Antibody Fv substitutions against a PemK/MazF family toxin

The Fv covers a mixed surface on its target, a type II toxin-antitoxin PemK/MazF family toxin from Bacillales. Strands rich in lysine and arginine lie beside exposed leucines, a loop, and a helical stretch bearing a tryptophan and glutamates. All structures and binding outcomes here are computed, not measured.

Target sequence: MISKVKQGDVWLADVVFKGTRQTKQRPVIIVGNELALDVDVIIAPVTSQQPRNKFDVVLEYWEEAGLLKPSTARTSKIISIHGSELKRHLGVLHNHDLERVLHMCRNLF

Starting Fv: VH: QVQLQQWGAGLLKPSETLSLTCAVYGGPVINYYWSWIRQPPGKGLEWIGEILDNEPWDYNPSLKSRVTMSVDTSKNQFSLKVSSVTAADTAVYFCARLIDHKEGRSVWGKGTTVTVSS VL: QSVLTQPPSASGTPGQRVSISCSGSSSNIGRSKVWWYQQLPGTAPKLLIFLTNKRPSGVPDRFSGSKSGTSASLAISGLRSEDEADYYCAAHDYSLSMWVFGTGTKVTVL

A model of the two together, with the target as the first chain:
Amino acid sequence: MISKVKQGDVWLADVVFKGTRQTKQRPVIIVGNELALDVDVIIAPVTSQQPRNKFDVVLEYWEEAGLLKPSTARTSKIISIHGSELKRHLGVLHNHDLERVLHMCRNLF
Amino acid sequence: QVQLQQWGAGLLKPSETLSLTCAVYGGPVINYYWSWIRQPPGKGLEWIGEILDNEPWDYNPSLKSRVTMSVDTSKNQFSLKVSSVTAADTAVYFCARLIDHKEGRSVWGKGTTVTVSS
Amino acid sequence: QSVLTQPPSASGTPGQRVSISCSGSSSNIGRSKVWWYQQLPGTAPKLLIFLTNKRPSGVPDRFSGSKSGTSASLAISGLRSEDEADYYCAAHDYSLSMWVFGTGTKVTVL
Repeated sequence: MISKVKQGDVWLADVVFKGTRQTKQRPVIIVGNELALDVDVIIAPVTSQQPRNKFDVVLEYWEEAGLLKPSTARTSKIISIHGSELKRHLGVLHNHDLERVLHMCRNLF
Repeated sequence: QVQLQQWGAGLLKPSETLSLTCAVYGGPVINYYWSWIRQPPGKGLEWIGEILDNEPWDYNPSLKSRVTMSVDTSKNQFSLKVSSVTAADTAVYFCARLIDHKEGRSVWGKGTTVTVSS
Repeated sequence: QSVLTQPPSASGTPGQRVSISCSGSSSNIGRSKVWWYQQLPGTAPKLLIFLTNKRPSGVPDRFSGSKSGTSASLAISGLRSEDEADYYCAAHDYSLSMWVFGTGTKVTVL
């Protein structure tokens, strides 16, 4: 169990890019429920790119979350990663943004 | 306890390449955003860009065609190059970790004075 | 070019309150939090205020920050001779996709 990882946390993590199989470090949001946690964690990647569809959530409080520029959560790209890929804790997502992110994650089924 | 030590050539001729290096002590260079900021004589601060590990995150648009930033993980250092310098590039150059979100901390190098002669 | 405008100077006597404005636009201060840096003569800047109104550890509570609309303000109450320095605001500019600094204000203690 990863005792320091909580839903709504923002981390830098190594994420494998689909298609190129390149691993790139980028911010992620822990979206997995604590009851579902094991050695793997469920994350939504964060990007600085503009939203591409309705499942992309613009983070209104990115500064408080420890991000360095305006950011968007890509909730349609949620994946499971091993907890060792979490490299540095950046902060905690503001509740307003977390509620919106989790809402969109639920709408994916 | 993170500290930055920076160095590089301080006197350049026009058209040369400015090359500056910043060593990170008391913490790793990886997994952090690192920035370069410059200050022309008697003037304010100008953000040059930032890098995460060895991937440029953002560059100042007015400079980006001439700027290269890199990270050397084996030496725990990050670097700035500015090509085709002119007198307008004369400034004190700082390496920095601008923002630490948790405690509102920043870490700055002492600065390197760069003069571009005629 | 700097997109955040500050008065070039401000002054006061010891014990007075000095305020420094930082004027921006809807693309920066209107949407972004504000950072303030203090630069003592001949030194690198130090973070003084983050997230508009929060103080790092070790910064006295006589320093405070605020913003309203597209402008921000740094206040120094109980001015002391060691407060003589240059002060810079900073914010993210959404249109330029970069960090921008203010033009700087030299505070003089009379």

HC and LC mark the binder's heavy and light chains, each numbered sequentially rather than by an antibody scheme. At the start, HC CDR1 and CDR2 meet target strand residues Leu12, Gln25, Lys87 and Arg88. The LC lies against target helix residues Trp62, Glu63 and Glu64, and both chains reach the target loop running from Gly66 to Pro70.

Mutant 1. HC p.Ile30Arg replaces a CDR1 isoleucine that has no lasting contact with the target. The substitution is predicted to stabilize the complex. HC Arg30 forms a salt bridge with target Asp14, while LC His92 loses its packing against target Lys69. A long, positive side chain probably reaches a carboxylate to which isoleucine has nothing to offer. This mutant becomes the best design so far.

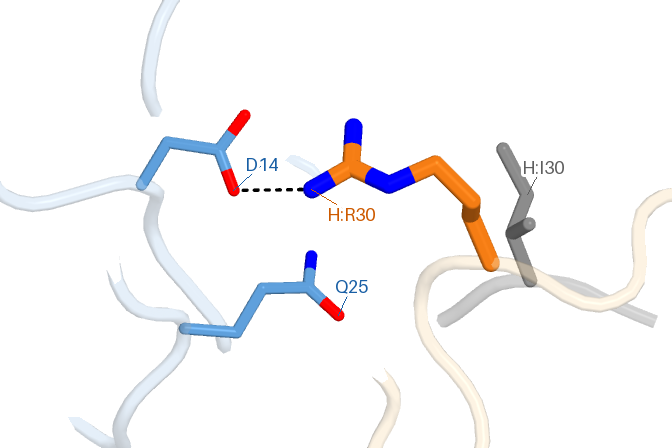
HC p.Ile30Arg, with the old side chain in gray, the new one in orange, and target Asp14 and Gln25 in blue. Dashes in these pictures mark polar contacts in a single prediction; the text follows the consensus of the predictions, so the two can differ.

Mutant 2. HC p.Arg30His exchanges the arginine paired with target Asp14 for an imidazole. The prediction is a less stable complex. HC His30 hydrogen-bonds to target Gln25 instead, and target Arg88 gains a salt bridge with HC Asp100 but loses a backbone hydrogen bond with HC Asn31. Shorter and mostly neutral, histidine seems unable to make up for the lost ion pair. HC Arg30 stays.

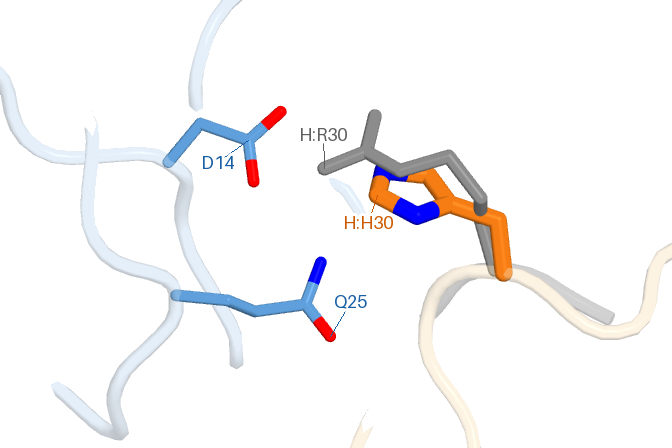
HC p.Arg30His beside target Asp14 and Gln25.

Mutant 3. HC p.Tyr33Lys puts a flexible, charged chain in place of the CDR1 ring resting on target Leu68. This is predicted to destabilize the complex severely. No reliable binding arrangement emerges, so new contacts cannot be assigned. Plausibly, losing the ring and bringing a charge up to a leucine are both costly. The substitution is dropped.

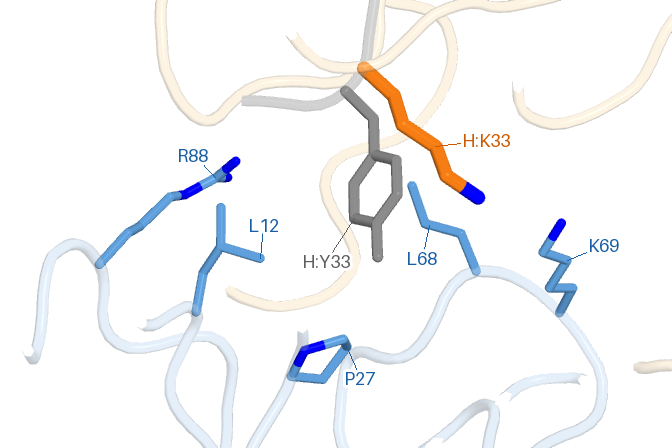
HC p.Tyr33Lys with target Leu12, Pro27, Leu68, Lys69 and Arg88.

Mutant 4. HC p.Tyr32Arg alters the neighbouring tyrosine, which lies against target Arg88. The complex is predicted to be destabilized. HC Arg32 still touches target Arg88, but its positive charge now sits close to that residue, as does that of HC Arg97. Repulsion likely outweighs a new salt bridge between HC Asp100 and the same target arginine, which also loses its backbone hydrogen bond with HC Asn31. HC Tyr32 is retained.

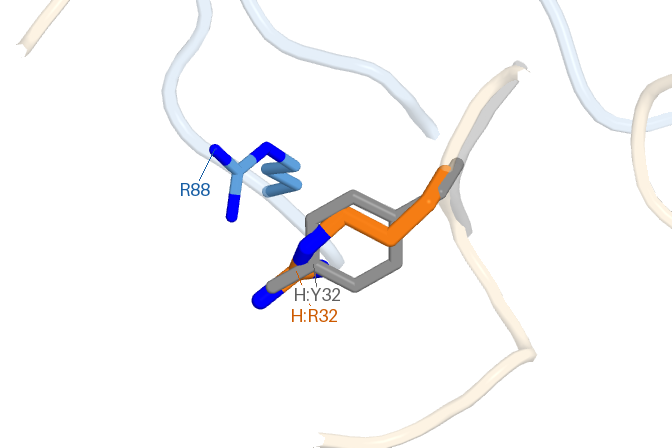
HC p.Tyr32Arg next to target Arg88.

Mutant 5. HC p.Tyr33Phe removes only the hydroxyl from the ring that contacts target Leu68. A more stable complex is predicted. HC Phe33 packs against both Leu12 and Leu68 of the target. In CDR2, HC Glu55 gains packing and a salt bridge with target Lys24, and HC Asp53 settles against target Gln25, although the backbone hydrogen bond between HC Asn31 and target Arg88 goes. Together with the lysine result, this suggests that the leucine patch prefers a wholly nonpolar partner. HC Phe33 is carried forward with HC Arg30.

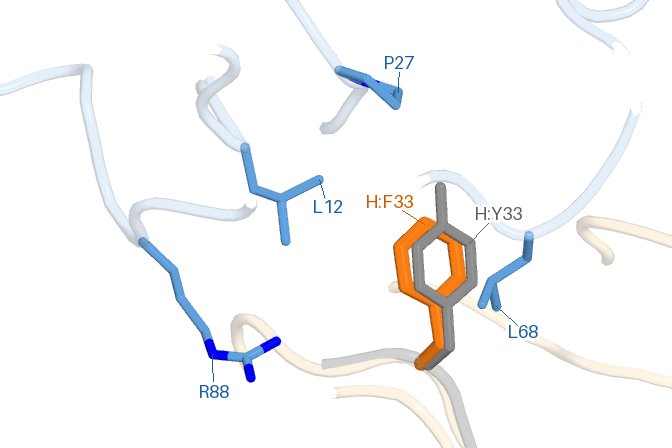
HC p.Tyr33Phe among target Leu12, Pro27, Leu68 and Arg88.

Mutant 6. HC p.Asn31Lys replaces a CDR1 asparagine that hydrogen-bonds to target Gln25 and leans on target Lys87. The predicted destabilization is large. The mutant cannot be placed on the target with confidence, so any explanation is tentative. Lysine probably fails to reproduce the short amide's hydrogen bonding, and it would add positive charge near target Lys87 and Arg88. The asparagine remains.

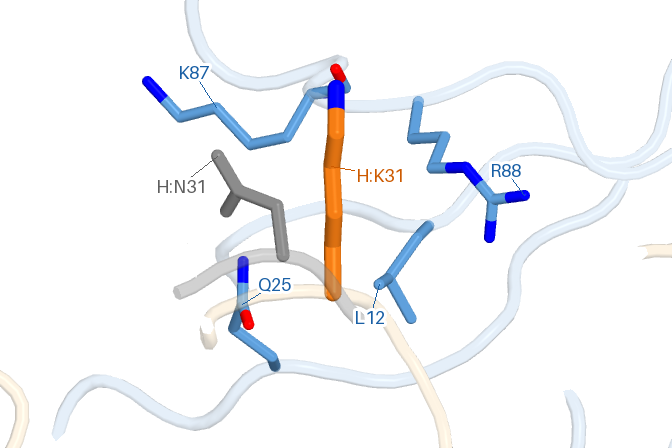
HC p.Asn31Lys, overlaid on the earlier design's pose, with target Leu12, Gln25, Lys87 and Arg88.

Mutant 7. LC p.Tyr94Ile changes a CDR3 tyrosine that hydrogen-bonds to target Trp62 and rests on target Pro70. It is predicted to destabilize the complex strongly. LC Ile94 only grazes the proline and makes no hydrogen bond. Packing is also lost between LC Trp99 and target Trp62, and between LC Leu51 and target Glu64. Hydrophobicity alone appears insufficient where tyrosine supplies both reach and a polar tip. The best design so far is unchanged.

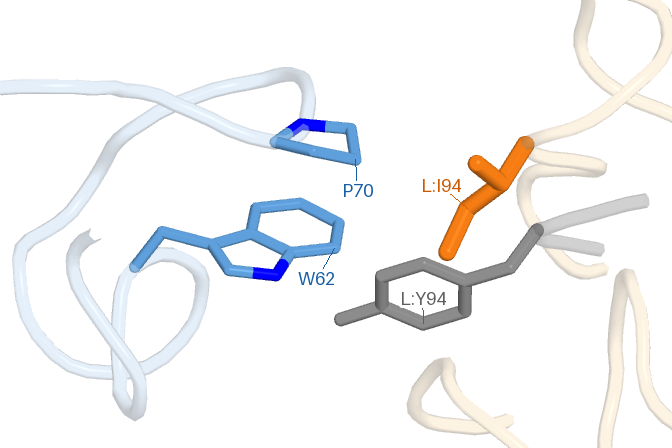
LC p.Tyr94Ile beside target Trp62 and Pro70.

Mutant 8. HC p.Glu55Ile substitutes a branched hydrocarbon for the CDR2 glutamate that lies along target Lys24 and pairs with its charge. Predicted stability falls. HC Ile55 finds no steady partner, and packing lapses between HC Asp53 and target Gln25 and between HC His101 and target Leu68. The likely cost is the removal of an acid from a basic edge of the site. HC Glu55 is kept.

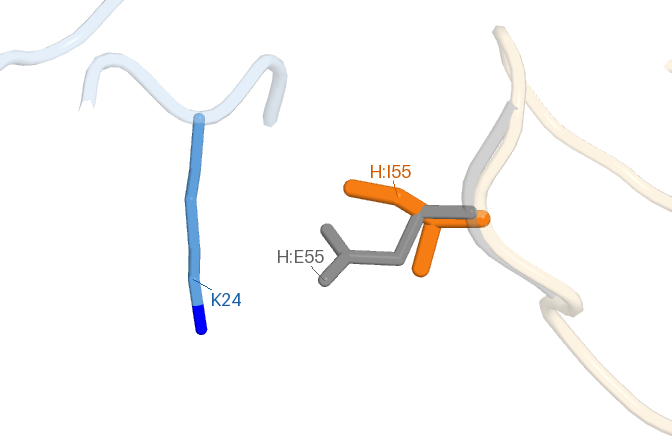
HC p.Glu55Ile with target Lys24.

Mutant 9. LC p.His92Trp enlarges a CDR3 ring that touches target Trp62 and Pro70. The change is predicted to stabilize the complex. LC Trp92 holds both contacts and adds target Lys69, which HC Trp57 releases. HC Asn31 regains its backbone hydrogen bond with target Arg88, while HC His101 loses one to the backbone of target Leu67. The broader indole probably covers the junction of helix and loop more fully. LC Trp92 joins the best design so far.

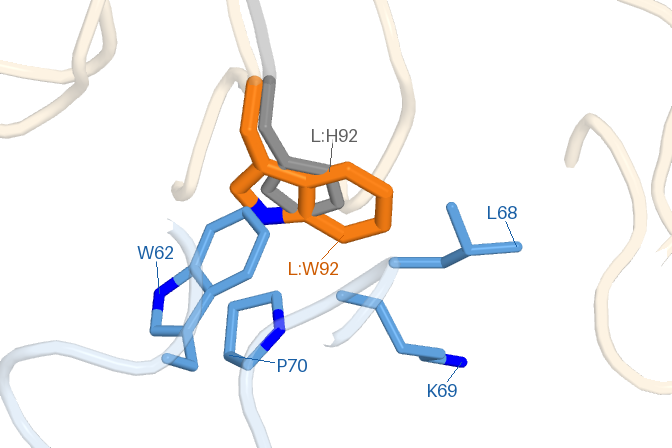
LC p.His92Trp with target Trp62, Leu68, Lys69 and Pro70.

Mutant 10. HC p.Arg30Thr places a short, polar residue where arginine bridges to target Asp14. The model predicts a destabilized complex. HC Thr30 makes no persistent target contact. HC Trp57 picks up packing and a backbone hydrogen bond with target Lys69, and HC Asp53 returns to target Gln25, but these apparently do not repay the missing salt bridge. The arginine is retained.

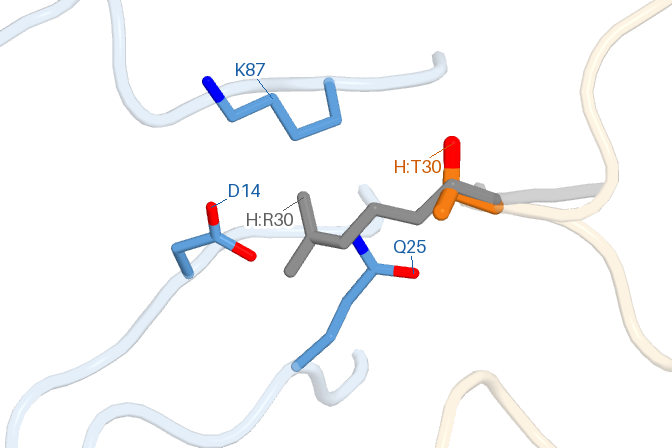
HC p.Arg30Thr with target Asp14, Gln25 and Lys87.

Mutant 11. HC p.Ile99Tyr introduces a ring at a CDR3 position that only brushes target Leu68. Predicted stability is essentially unchanged. HC Tyr99 does pack against the leucine, HC Glu55 gains a salt bridge with target Arg26, and LC Trp35 meets target Glu63. The contacts do not explain why these additions bring no benefit. HC Ile99 stays.

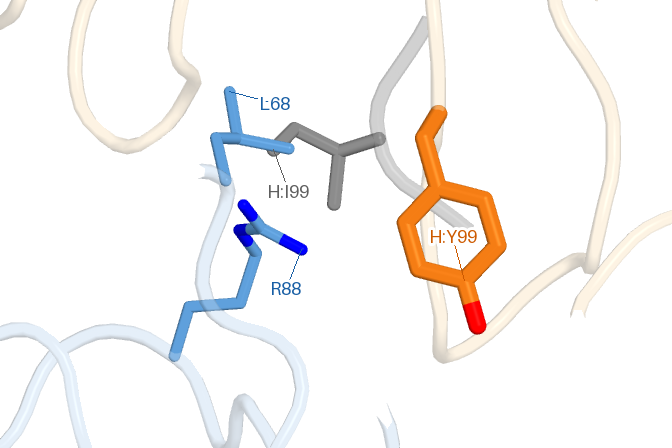
HC p.Ile99Tyr near target Leu68 and Arg88.

Mutant 12. HC p.Tyr32Phe takes the hydroxyl off the ring lying against target Arg88. This is predicted neither to stabilize nor to destabilize the complex appreciably. HC Phe32 preserves the packing; elsewhere, HC His101 gains a hydrogen bond to the backbone of target Glu63 and HC Asn31 loses its bond with target Arg88. Since arginine fares worse here, an uncharged ring seems to matter more than the hydroxyl. The tyrosine is kept.

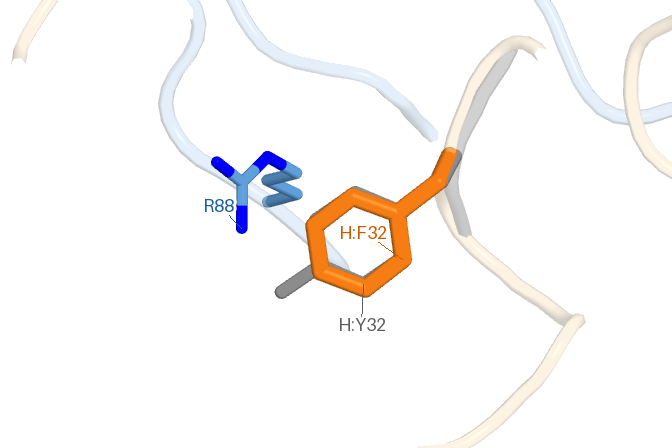
HC p.Tyr32Phe beside target Arg88.

Mutant 13. HC p.Glu55Asp shortens the acid, which in the best design so far packs against target Lys24 without a salt bridge. The predicted effect is neutral. HC Asp55 still touches that lysine and pairs with target Arg26, while HC Trp57 gains contacts with target Arg26 and Ser48. Set against the isoleucine result, negative charge appears more important here than length. The substitution is not carried forward.

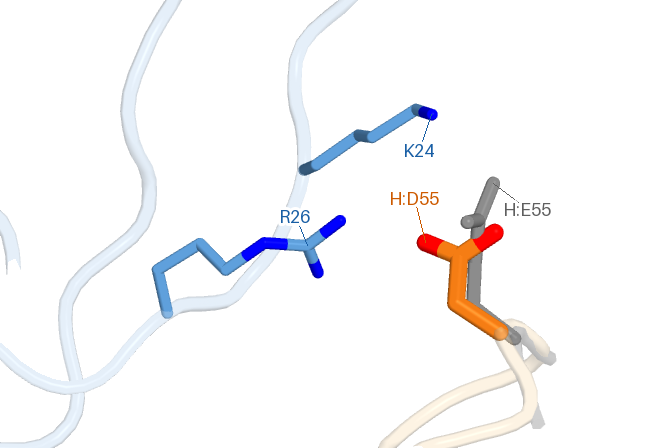
HC p.Glu55Asp with target Lys24 and Arg26.

Mutant 14. HC p.Arg30Ser trades the partner of target Asp14 for a small hydroxyl side chain. It is predicted to destabilize the complex. HC Ser30 has no stable hold on the target, and HC Trp57 engages target Lys69 as it does in the threonine mutant. Isoleucine, histidine, threonine and serine all lack the salt bridge and all trail arginine, which points to a need for charge combined with reach. HC Arg30 remains.

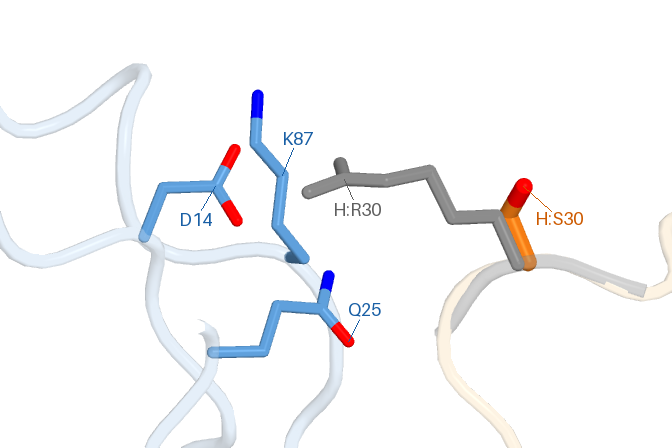
HC p.Arg30Ser near target Asp14, Gln25 and Lys87.

Mutant 15. HC p.His101Val puts a compact aliphatic residue in place of the CDR3 histidine now touching target Leu90. The complex is predicted to be stabilized. HC Val101 packs against target Glu64, while HC Phe33 and HC Lys102 take up target Leu90. HC Asn31 exchanges its backbone hydrogen bond with target Arg88 for packing. The smaller side chain may let its neighbours close around the leucine, so the benefit could be partly indirect. HC Val101 is carried forward.

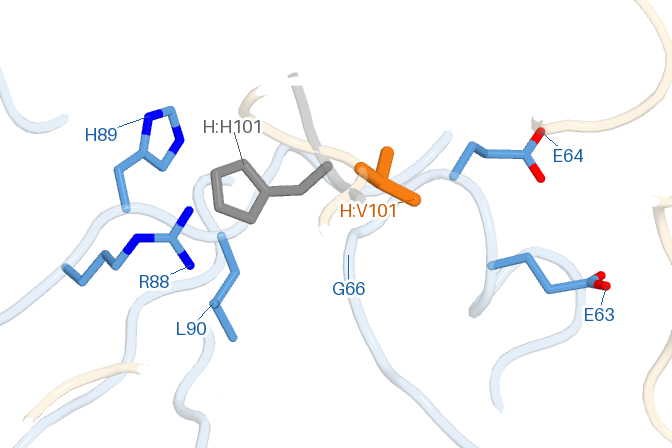
HC p.His101Val with target Glu63, Glu64, Gly66, Arg88, His89 and Leu90.

Mutant 16. HC p.Trp57Tyr reduces the CDR2 aromatic that rests on target Pro27. The prediction shows little change in stability. HC Tyr57 lies against target Lys69 instead, so one packing contact probably substitutes for another of similar value. HC Trp57 is left in place.

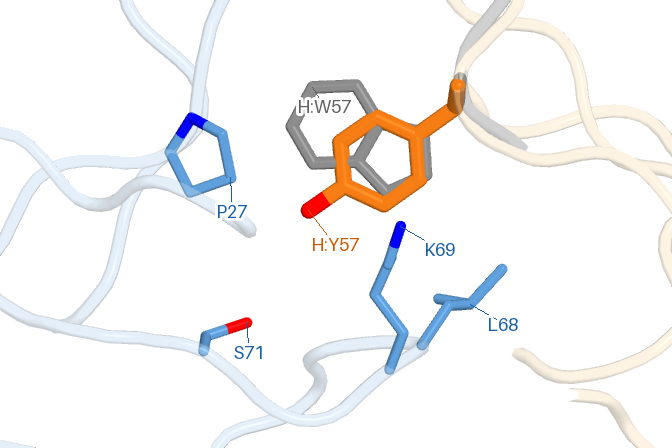
HC p.Trp57Tyr among target Pro27, Leu68, Lys69 and Ser71.

The best design overall is mutant 15, which carries HC p.Ile30Arg + HC p.Tyr33Phe + HC p.His101Val + LC p.His92Trp. Its interface is modelled with confidence, and its complex is predicted to be far more stable than that of the starting Fv.

Final Fv: VH: QVQLQQWGAGLLKPSETLSLTCAVYGGPVRNYFWSWIRQPPGKGLEWIGEILDNEPWDYNPSLKSRVTMSVDTSKNQFSLKVSSVTAADTAVYFCARLIDVKEGRSVWGKGTTVTVSS VL: QSVLTQPPSASGTPGQRVSISCSGSSSNIGRSKVWWYQQLPGTAPKLLIFLTNKRPSGVPDRFSGSKSGTSASLAISGLRSEDEADYYCAAWDYSLSMWVFGTGTKVTVL

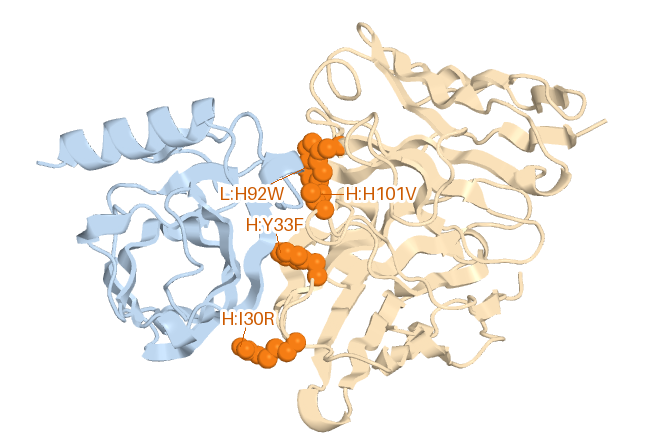
The whole final complex, with the target in pale blue, the binder in pale orange, and side chains that differ from the start as orange spheres.

Against this target, the predictions favor nonpolar packing surrounded by matched polar groups. Target Leu12, Leu68 and Leu90 are best served by a hydroxyl-free ring at HC 33, with a compact valine nearby at HC 101. Target Trp62 and Pro70 suit large aromatics: tryptophan at LC 92 and a hydrogen-bonding tyrosine at LC 94. Along the strands, the favored choices are arginine at HC 30 for target Asp14, asparagine at HC 31 for target Gln25, tyrosine or phenylalanine at HC 32 for target Arg88, and either acid at HC 55 for target Lys24 and Arg26. HC 57 and HC 99 accept tyrosine without a predicted gain. The predictions argue most strongly against lysine at HC 31 or HC 33 and isoleucine at LC 94, and they also disfavor a positive charge at HC 32 or the loss of the complementary charge at HC 30 or HC 55.